# Designing a nanobody against a Chloroflexota DNA methyltransferase

Target, a DNA methyltransferase from a Chloroflexota bacterium (possibly a single domain): MVVRRRTRTGTAAASRGSAPEILGCIRTIPRGCVMSYGDIAACAGAASPRQVGSLLAGTDHAVPWHRVVHADGSLAAPDHERQRQMLMAEGVRFRGSRVDMASCRHRPSSDG

Starting nanobody binder, with residues numbered sequentially along the chain: EVQLVESGGGLVQAGGSLRLSCVASGITVSTSPLAWYRQPPGNERDWVATIYRKSLFYADSVKGRFTVSRDNAKNTLYLQMNSLEPEDTATYYCWDVLRDIWGQGTLVTVSS

Folding the sequences together gives this model.
């Protein structure tokens, strides 16, 4: 197994699917919007939504992690109530325990 | 040192058009996730548009009227604003998402 040094330095500009690319995508999510793990994987070129989830769980990152939810709108953070309160403070609407994805899902323009 | 300098703001009548520029130094515009935000007088900054890789994202309030583009040779991000409305009056900022660096802003005033 080639154990790549996970060097935070020496890496060229963010490549598709890399941690900087995934974190960069998450940082672009505006207040009051959400993306699913799958949305982020598609945008950043990650291999799977699971790669996005593993990255967020694996280290403490200064990103708006609360704006990342499951595709069905269910909350993913260990403290669902904290995530819910942060999203509600930003104006995100809920249907029961799930985010109303139709009202706030952050998606690229089809013209792009 | 990363710097972003916005220009192109001014006074324009409703229905008019204006193109804003954000000249970057210390980063490469073609590979950096960049966004436009605006701050209406007396209000918080609102997201306008994001360019991330080949994806373009627009706030609902500007879709079909505003277009983001880049000129890699000039290392410049543009915001073409058409069909301007008085509600578009704001200071417009460009933002380097990864480095959390903002430009100084350029004022757009749309008169009715």
């Amino acid at each position: 197994m080639v154990v790549r040094r996970r060097t935070r330095t020496g890496t060229a500009a963010a490549s598709r699917g890399s941690a900087p690319e995934i974190l960069g995508c998450i940082r672009t999510i505006p207040r009051g919007c959400v993306m699913s793990y799958g949305d982020i994987a598609a945008c950043a070129g990650a291999a799977s939504p699971r790669q996005v989830g593993s990255l967020l769980a694996g280290t403490d990152h200064a990103v708006p992690w609360h704006r990342v939810v499951h595709a069905d709108g269910s909350l993913a953070a260990p403290d669902h109530e904290r995530q819910r309160q942060m999203l509600m403070a930003e104006g995100v609407r809920f249907r029961g325990s799930r985010v109303d994805m139709a009202s706030c899902r952050h998606r690229p323009s089809s013209d792009g | 040192e990363v710097q972003l300098v916005e220009s192109g703001g001014g006074l324009v009548q409703a229905g008019g058009s204006l193109r804003l520029s954000c000249v970057a130094s210390g980063i490469t515009v073609s590979t950096s996730p960049l966004a436009w935000y605006r701050q209406p007088p007396g209000n918080e900054r609102d997201w306008v548009a994001t360019i991330y890789r080949k994806s373009l994202f627009y706030a609902d309030s500007v879709k079909g009227r505003f277009t983001v583009s880049r000129d890699n040779a000039k290392n410049t991000l543009y915001l073409q604003m058409n069909s301007l409305e008085p509600e578009d009056t704001a200071t417009y900022y460009c933002w380097d998402v990864l480095r959390d660096i903002w430009g100084q802003g350029t004022l757009v005033t749309v008169s009715s």

All structures and binding effects here are computed predictions that only experiments could confirm.

## 1. p.Thr50His, p.Ser55Arg, p.Leu56Phe and p.Phe57Trp: keep or toss, binding-wise?

Toss; predicted binding is far worse. All four replacements enlarge side chains in the binder's CDR2 loop. Originally, Thr50 rests on target Thr28, Ser55 grazes target Pro108, Leu56 forms a backbone hydrogen bond with target Ser109, and Phe57 lies along target His106, Arg107 and Pro108. The mutant cannot be placed reliably on the target. Crowding is plausible, but no single replacement can be blamed.

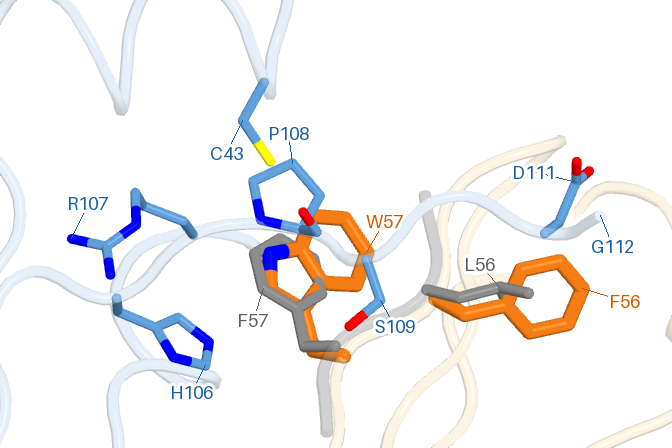
Binder replacements p.Phe57Trp and p.Leu56Phe near target His106 to Ser109, with old side chains gray, new ones orange and target residues blue. The close-ups each come from a single predicted structure, whose polar contacts are dashed; the discussion ignores those that don't recur across predictions.

## 2. Which binds more strongly, p.Phe57Trp alone or the best design so far?

The best design so far, still the starting sequence, is predicted to be much stronger. With tryptophan replacing the phenylalanine against target His106 to Pro108, no dependable binding mode emerges. The larger double ring may fit poorly with the rest of the binder as it stands.

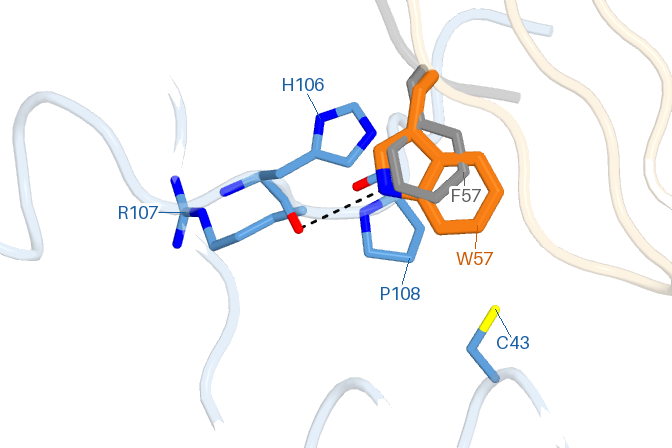
Binder p.Phe57Trp beside target Cys43, His106, Arg107 and Pro108.

## 3. Should p.Ser55Phe be avoided?

No, it greatly boosts predicted binding. The small, polar Ser55 in CDR2 only brushes target Pro108, whereas phenylalanine settles against both Pro108 and target Cys43. A larger nonpolar side chain probably helps by covering these two hydrophobic surfaces. This mutant becomes the best design so far.

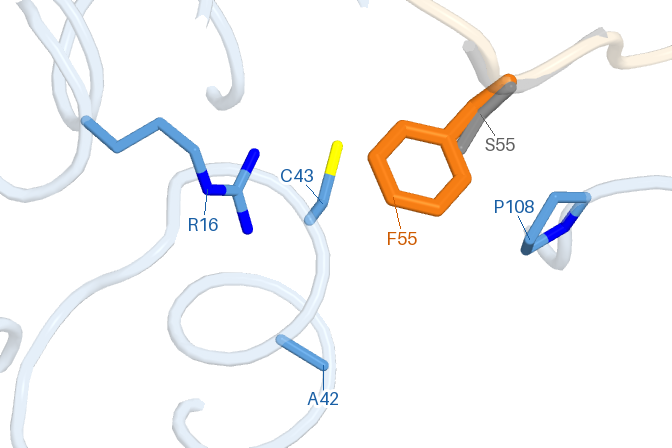
Binder p.Ser55Phe with target Arg16, Ala42, Cys43 and Pro108.

## 4. p.Tyr52Leu, p.Arg53Leu, p.Phe57Tyr and p.Tyr58Phe: keep or toss?

Toss; expected binding worsens sharply. In the best design so far, CDR2's Tyr52 hydrogen-bonds to the side chain and backbone of target Glu21 and leans on target Cys25 and Cys43. Binder Arg53 makes a salt bridge with the same glutamate, and Tyr58 touches target Ser109. Leucines can make neither side-chain hydrogen bonds nor salt bridges, which may matter, but the two aromatic swaps cloud the cause. The mutant's position on the target is unresolved.

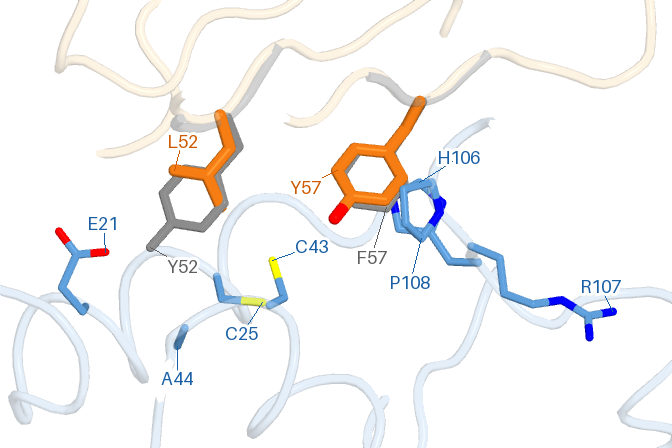
Binder p.Tyr52Leu and p.Phe57Tyr, laid onto the earlier design's pose, near target Glu21, Cys25, Cys43 and His106 to Pro108.

## 5. How does a mutant with p.Arg53Lys, p.Leu56Phe and p.Phe57Val rank against the best design so far?

The best design so far is predicted to bind far more strongly. Lysine keeps the charge of binder Arg53 but has less reach. Phenylalanine adds bulk where binder Leu56 now also touches target Gly112, and valine removes the ring lying on target His106 to Pro108. Any of these could contribute, and the mutant yields no trustworthy complex to inspect.

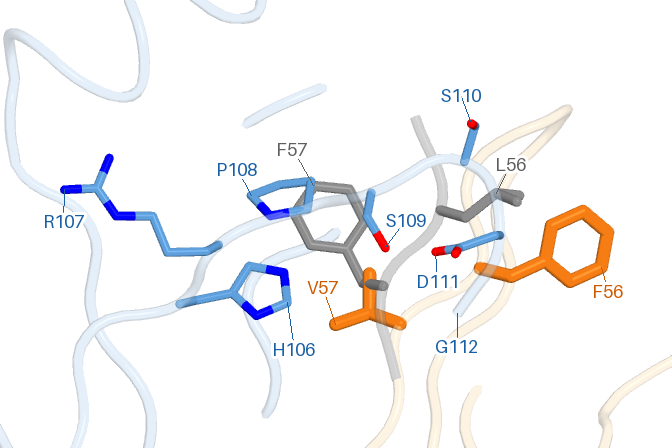
Binder p.Phe57Val and p.Leu56Phe along target His106 to Gly112.

## 6. Should the combination of p.Ser30Arg, p.Arg53Lys and p.Phe55Ile be avoided?

Yes, predicted binding drops steeply, and the mutant docks without confidence. Binder Ser30, in CDR1, has no lasting target contact to lose. Lysine alters the salt bridge partner of target Glu21, while the shorter, branched isoleucine may fail to span target Cys43 and Pro108 as Phe55 does. Their effects cannot be separated.

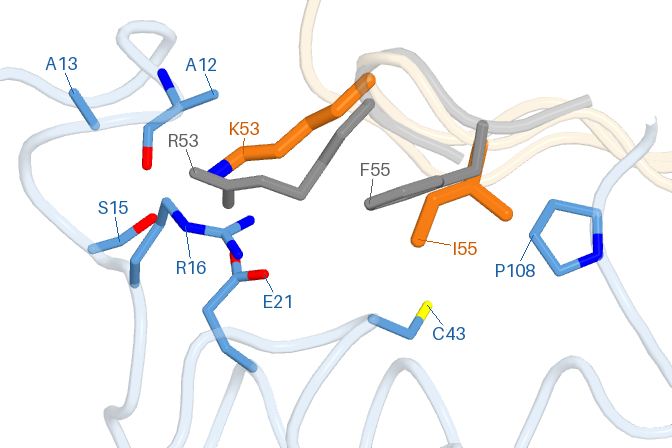
Binder p.Arg53Lys and p.Phe55Ile, laid onto the earlier design's pose, near target Arg16, Glu21, Cys43 and Pro108.

## 7. p.Thr50Tyr: keep or toss, binding-wise?

Toss; computed binding is much poorer. Binder Thr50 nestles against Thr28 on a target helix, and tyrosine alone is enough to leave the complex ill-defined. There is probably too little room for a ring, a reading that also fits the histidine in mutant 1.

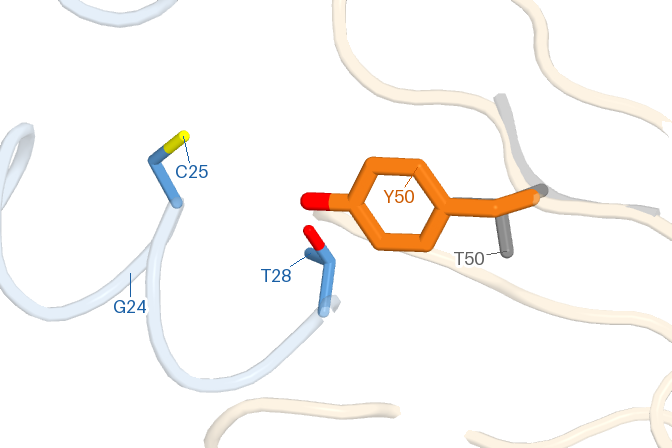
Binder p.Thr50Tyr, laid onto the earlier design's pose, beside target Gly24, Cys25 and Thr28.

## 8. Which is stronger, a mutant with p.Thr31Leu, p.Arg53Ile, p.Phe55Met and p.Val97Ala, or the best design so far?

The best design so far, by a wide predicted margin. Binder Thr31 makes no consistent contact, but the other three positions do. Isoleucine gives up the charge paired with target Glu21, methionine replaces the ring on target Cys43 and Pro108, and alanine shortens CDR3's Val97 where it meets target Arg27 and Thr28. No credible arrangement is found for the mutant, and the cause remains open.

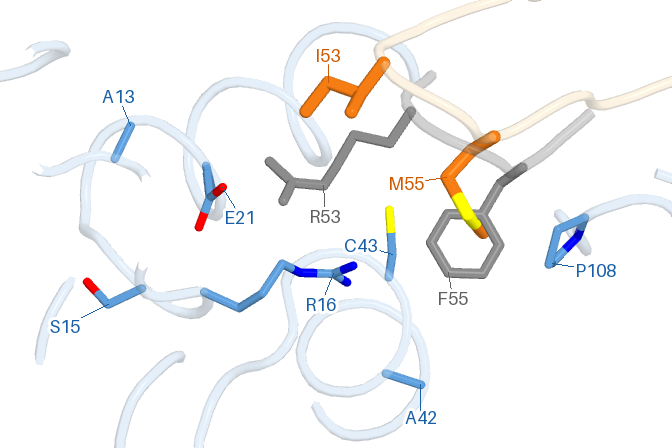
Binder p.Phe55Met and p.Arg53Ile near target Arg16, Glu21, Cys43 and Pro108.

## 9. Should p.Leu56Phe with p.Phe57Ile and p.Trp95Phe be avoided?

Yes, expected binding falls a long way. Trp95, in the binder's CDR3, only skims target Arg27, while Leu56 and Phe57 line the target loop from His106 to Gly112. Isoleucine is hydrophobic but lacks a flat ring to lay against that loop. This is one possible explanation among three changes, since the mutant's contacts cannot be reliably modelled.

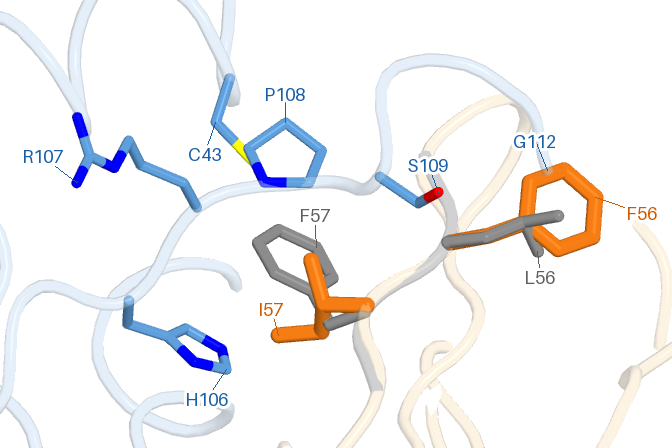
Binder p.Phe57Ile and p.Leu56Phe, laid onto the earlier design's pose, near target His106 to Ser109 and Gly112.

## 10. p.Ser30Lys, p.Tyr52Phe, p.Phe57Val and p.Tyr58Gly: keep or toss?

Toss; binding is predicted to suffer badly, with no settled placement. Binder position 30 starts without a stable contact. The other replacements strip away Tyr52's hydroxyl near target Glu21, Phe57's ring on target His106 to Pro108, and Tyr58's whole side chain at target Ser109. The combined loss may simply be too great.

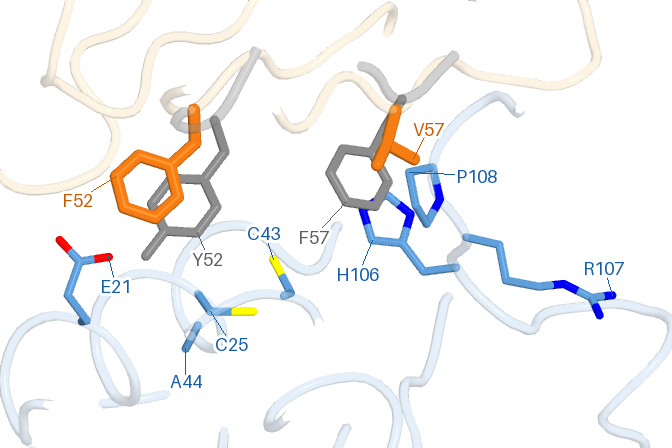
Binder p.Tyr52Phe and p.Phe57Val, laid onto the earlier design's pose, near target Glu21, Cys25, Cys43 and His106 to Pro108.

## 11. How does a mutant with p.Thr31Val, p.Tyr52His and p.Phe57Ala rank against the best design so far?

The best design so far appears much stronger in the predictions. Binder Thr31 has no regular target partner, histidine is shorter than the tyrosine reaching target Glu21, and alanine offers target His106 to Pro108 only a methyl group. How the mutant would sit is uncertain. Each mutant lacking a ring at binder position 57 has fared poorly, though always with other replacements present.

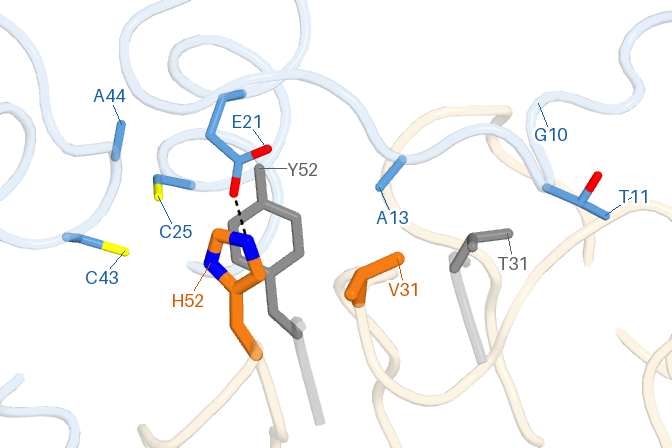
Binder p.Tyr52His and p.Thr31Val with target Thr11, Glu21, Cys25 and Cys43.

## 12. Should p.Pro33Gly be avoided?

Not necessarily; it is predicted to be about neutral. Pro33 in CDR1 lightly touches target Thr28, and glycine loses that contact. Binder Tyr52 gives up its hydrogen bond to the target Glu21 side chain, but gains one to the target Cys25 backbone and meets target Gly24 and Thr28. These changes seem to cancel, and the replacement is not carried forward.

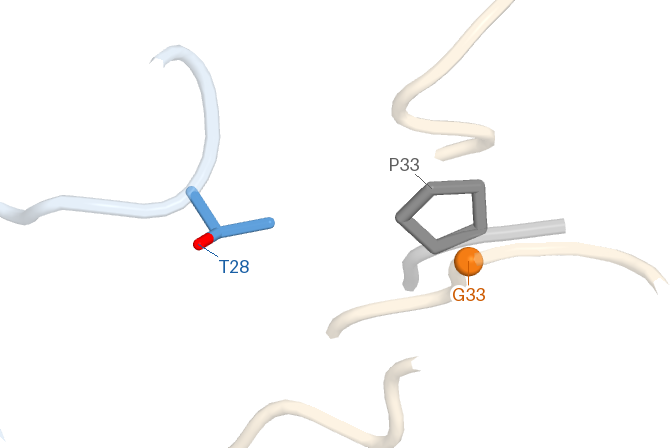
Binder p.Pro33Gly beside target Thr28.

## 13. p.Pro33Phe, p.Tyr52Ile and p.Phe57Trp: keep or toss, binding-wise?

Keep; predicted binding improves, and this becomes the best design so far. The binder shifts on the target. Its new Phe33 covers target Glu21 and Cys25, while Ile52 retains target Cys25 and Cys43 without tyrosine's hydrogen bonds. Trp57 holds target His106 to Pro108, adds Cys43 and hydrogen-bonds to the His106 backbone. In CDR3, Val97 trades target Arg27 for Gly24, and Leu98 reaches target Glu21.

The same tryptophan fares badly in mutant 2, so its effect seems to depend on its neighbors. The smaller residue at 52 may make room for larger rings, although no replacement can be credited alone.

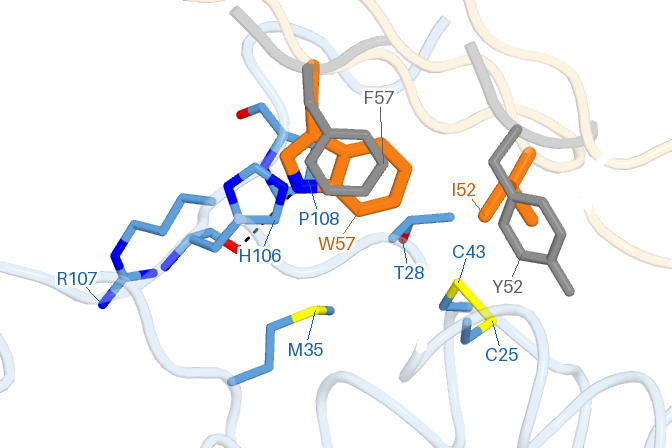
Binder p.Phe57Trp and p.Tyr52Ile with target Cys25, Thr28, Cys43 and His106 to Pro108.

## 14. Which binds more strongly, p.Phe33Leu or the best design so far?

The best design so far is predicted to be far stronger. Binder Leu33 still meets target Cys25 and picks up target Gly24, but loses target Glu21. With isoleucine at binder position 52, the broad ring may be needed to cover this helix face. The modest contact change does not fully explain so large a drop.

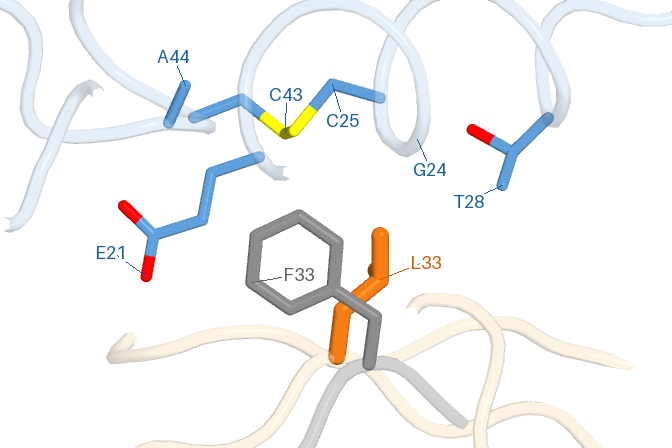
Binder p.Phe33Leu near target Glu21, Gly24, Cys25 and Thr28.

## 15. Should the combination of p.Thr28Asn, p.Ser32Ala, p.Phe55Met and p.Leu56Lys be avoided?

No, it boosts predicted binding, and all four replacements enter the best design so far. Binder positions 28 and 32, in CDR1, make no persistent target contact before or after. Met55 keeps target Cys43 but loses Phe55's contacts with target Ala42 and Pro108. Lys56 preserves the backbone hydrogen bond to target Ser109, which needs no particular side chain. Binder Ile52 also loses target Cys25, and Trp57 loses its hydrogen bond. The contacts therefore do not explain the gain.

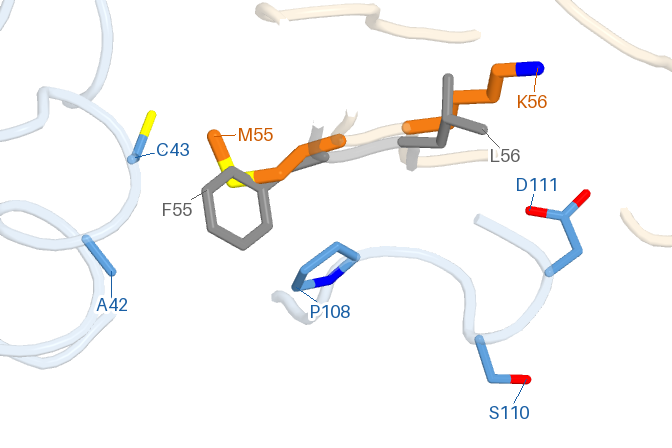
Binder p.Phe55Met and p.Leu56Lys near target Ala42, Cys43, Pro108, Ser110 and Asp111.

## 16. p.Val97Leu: keep or toss, binding-wise?

Toss; predicted binding is far weaker. Binder Val97 fits against target Gly24 and Thr28. Leucine keeps Thr28 and gains a backbone hydrogen bond to target Arg27, which binder Trp95 now also contacts, but it loses Gly24. Compact valine may suit this helix surface better, and the added contacts evidently do not compensate.

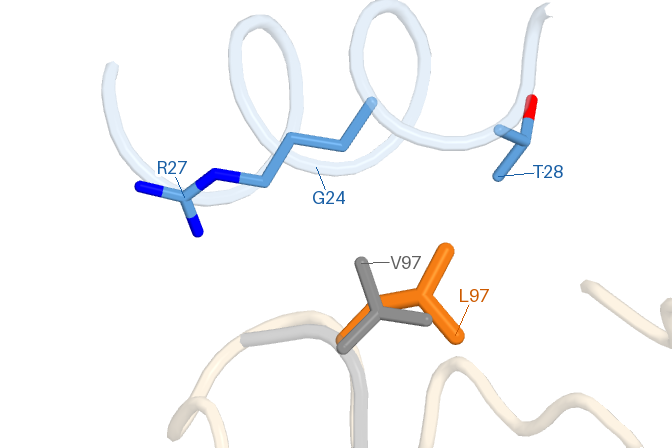
Binder p.Val97Leu with target Gly24, Arg27 and Thr28.

## What does this target want from a binder?

The best design overall is mutant 15, which has a confidently modelled interface and is predicted to bind far better than the start: EVQLVESGGGLVQAGGSLRLSCVASGINVSTAFLAWYRQPPGNERDWVATIIRKMKWYADSVKGRFTVSRDNAKNTLYLQMNSLEPEDTATYYCWDVLRDIWGQGTLVTVSS

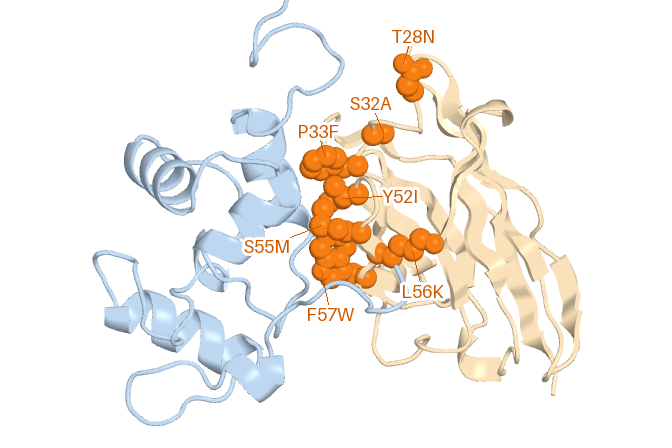
The whole final complex, with the target pale blue, the binder pale orange and side chains that differ from the start as orange spheres.

The predictions favor largely nonpolar coverage of the target's Glu21 to Thr28 helix, Cys43 and the His106 to Ser109 loop. On the helix, they favor binder Phe33 over Glu21, Gly24 and Cys25, with compact Thr50 and Val97 against Thr28. Binder Leu98 adds contact with target Glu21, and framework Trp47 rests on target Pro30 and His106.

Around target Cys43, the favored binder residues are Ile52, a sizeable hydrophobic side chain at 55 (phenylalanine or methionine) and an aromatic ring at 57 that also lies along the target loop. Binder position 56 holds target Ser109 through its backbone, with Tyr58 alongside. Binder Arg53 ends up hydrogen-bonded to the target Cys43 backbone despite the like charge of nearby target Arg16. Every mutant replacing it fares poorly, though none tests it alone.

The predictions argue against a ring at binder position 50, leucine at 33 or 97, and, less conclusively, a nonaromatic residue at 57. They favor tryptophan at 57 only in designs that also carry Phe33 and Ile52, so those three are best considered together.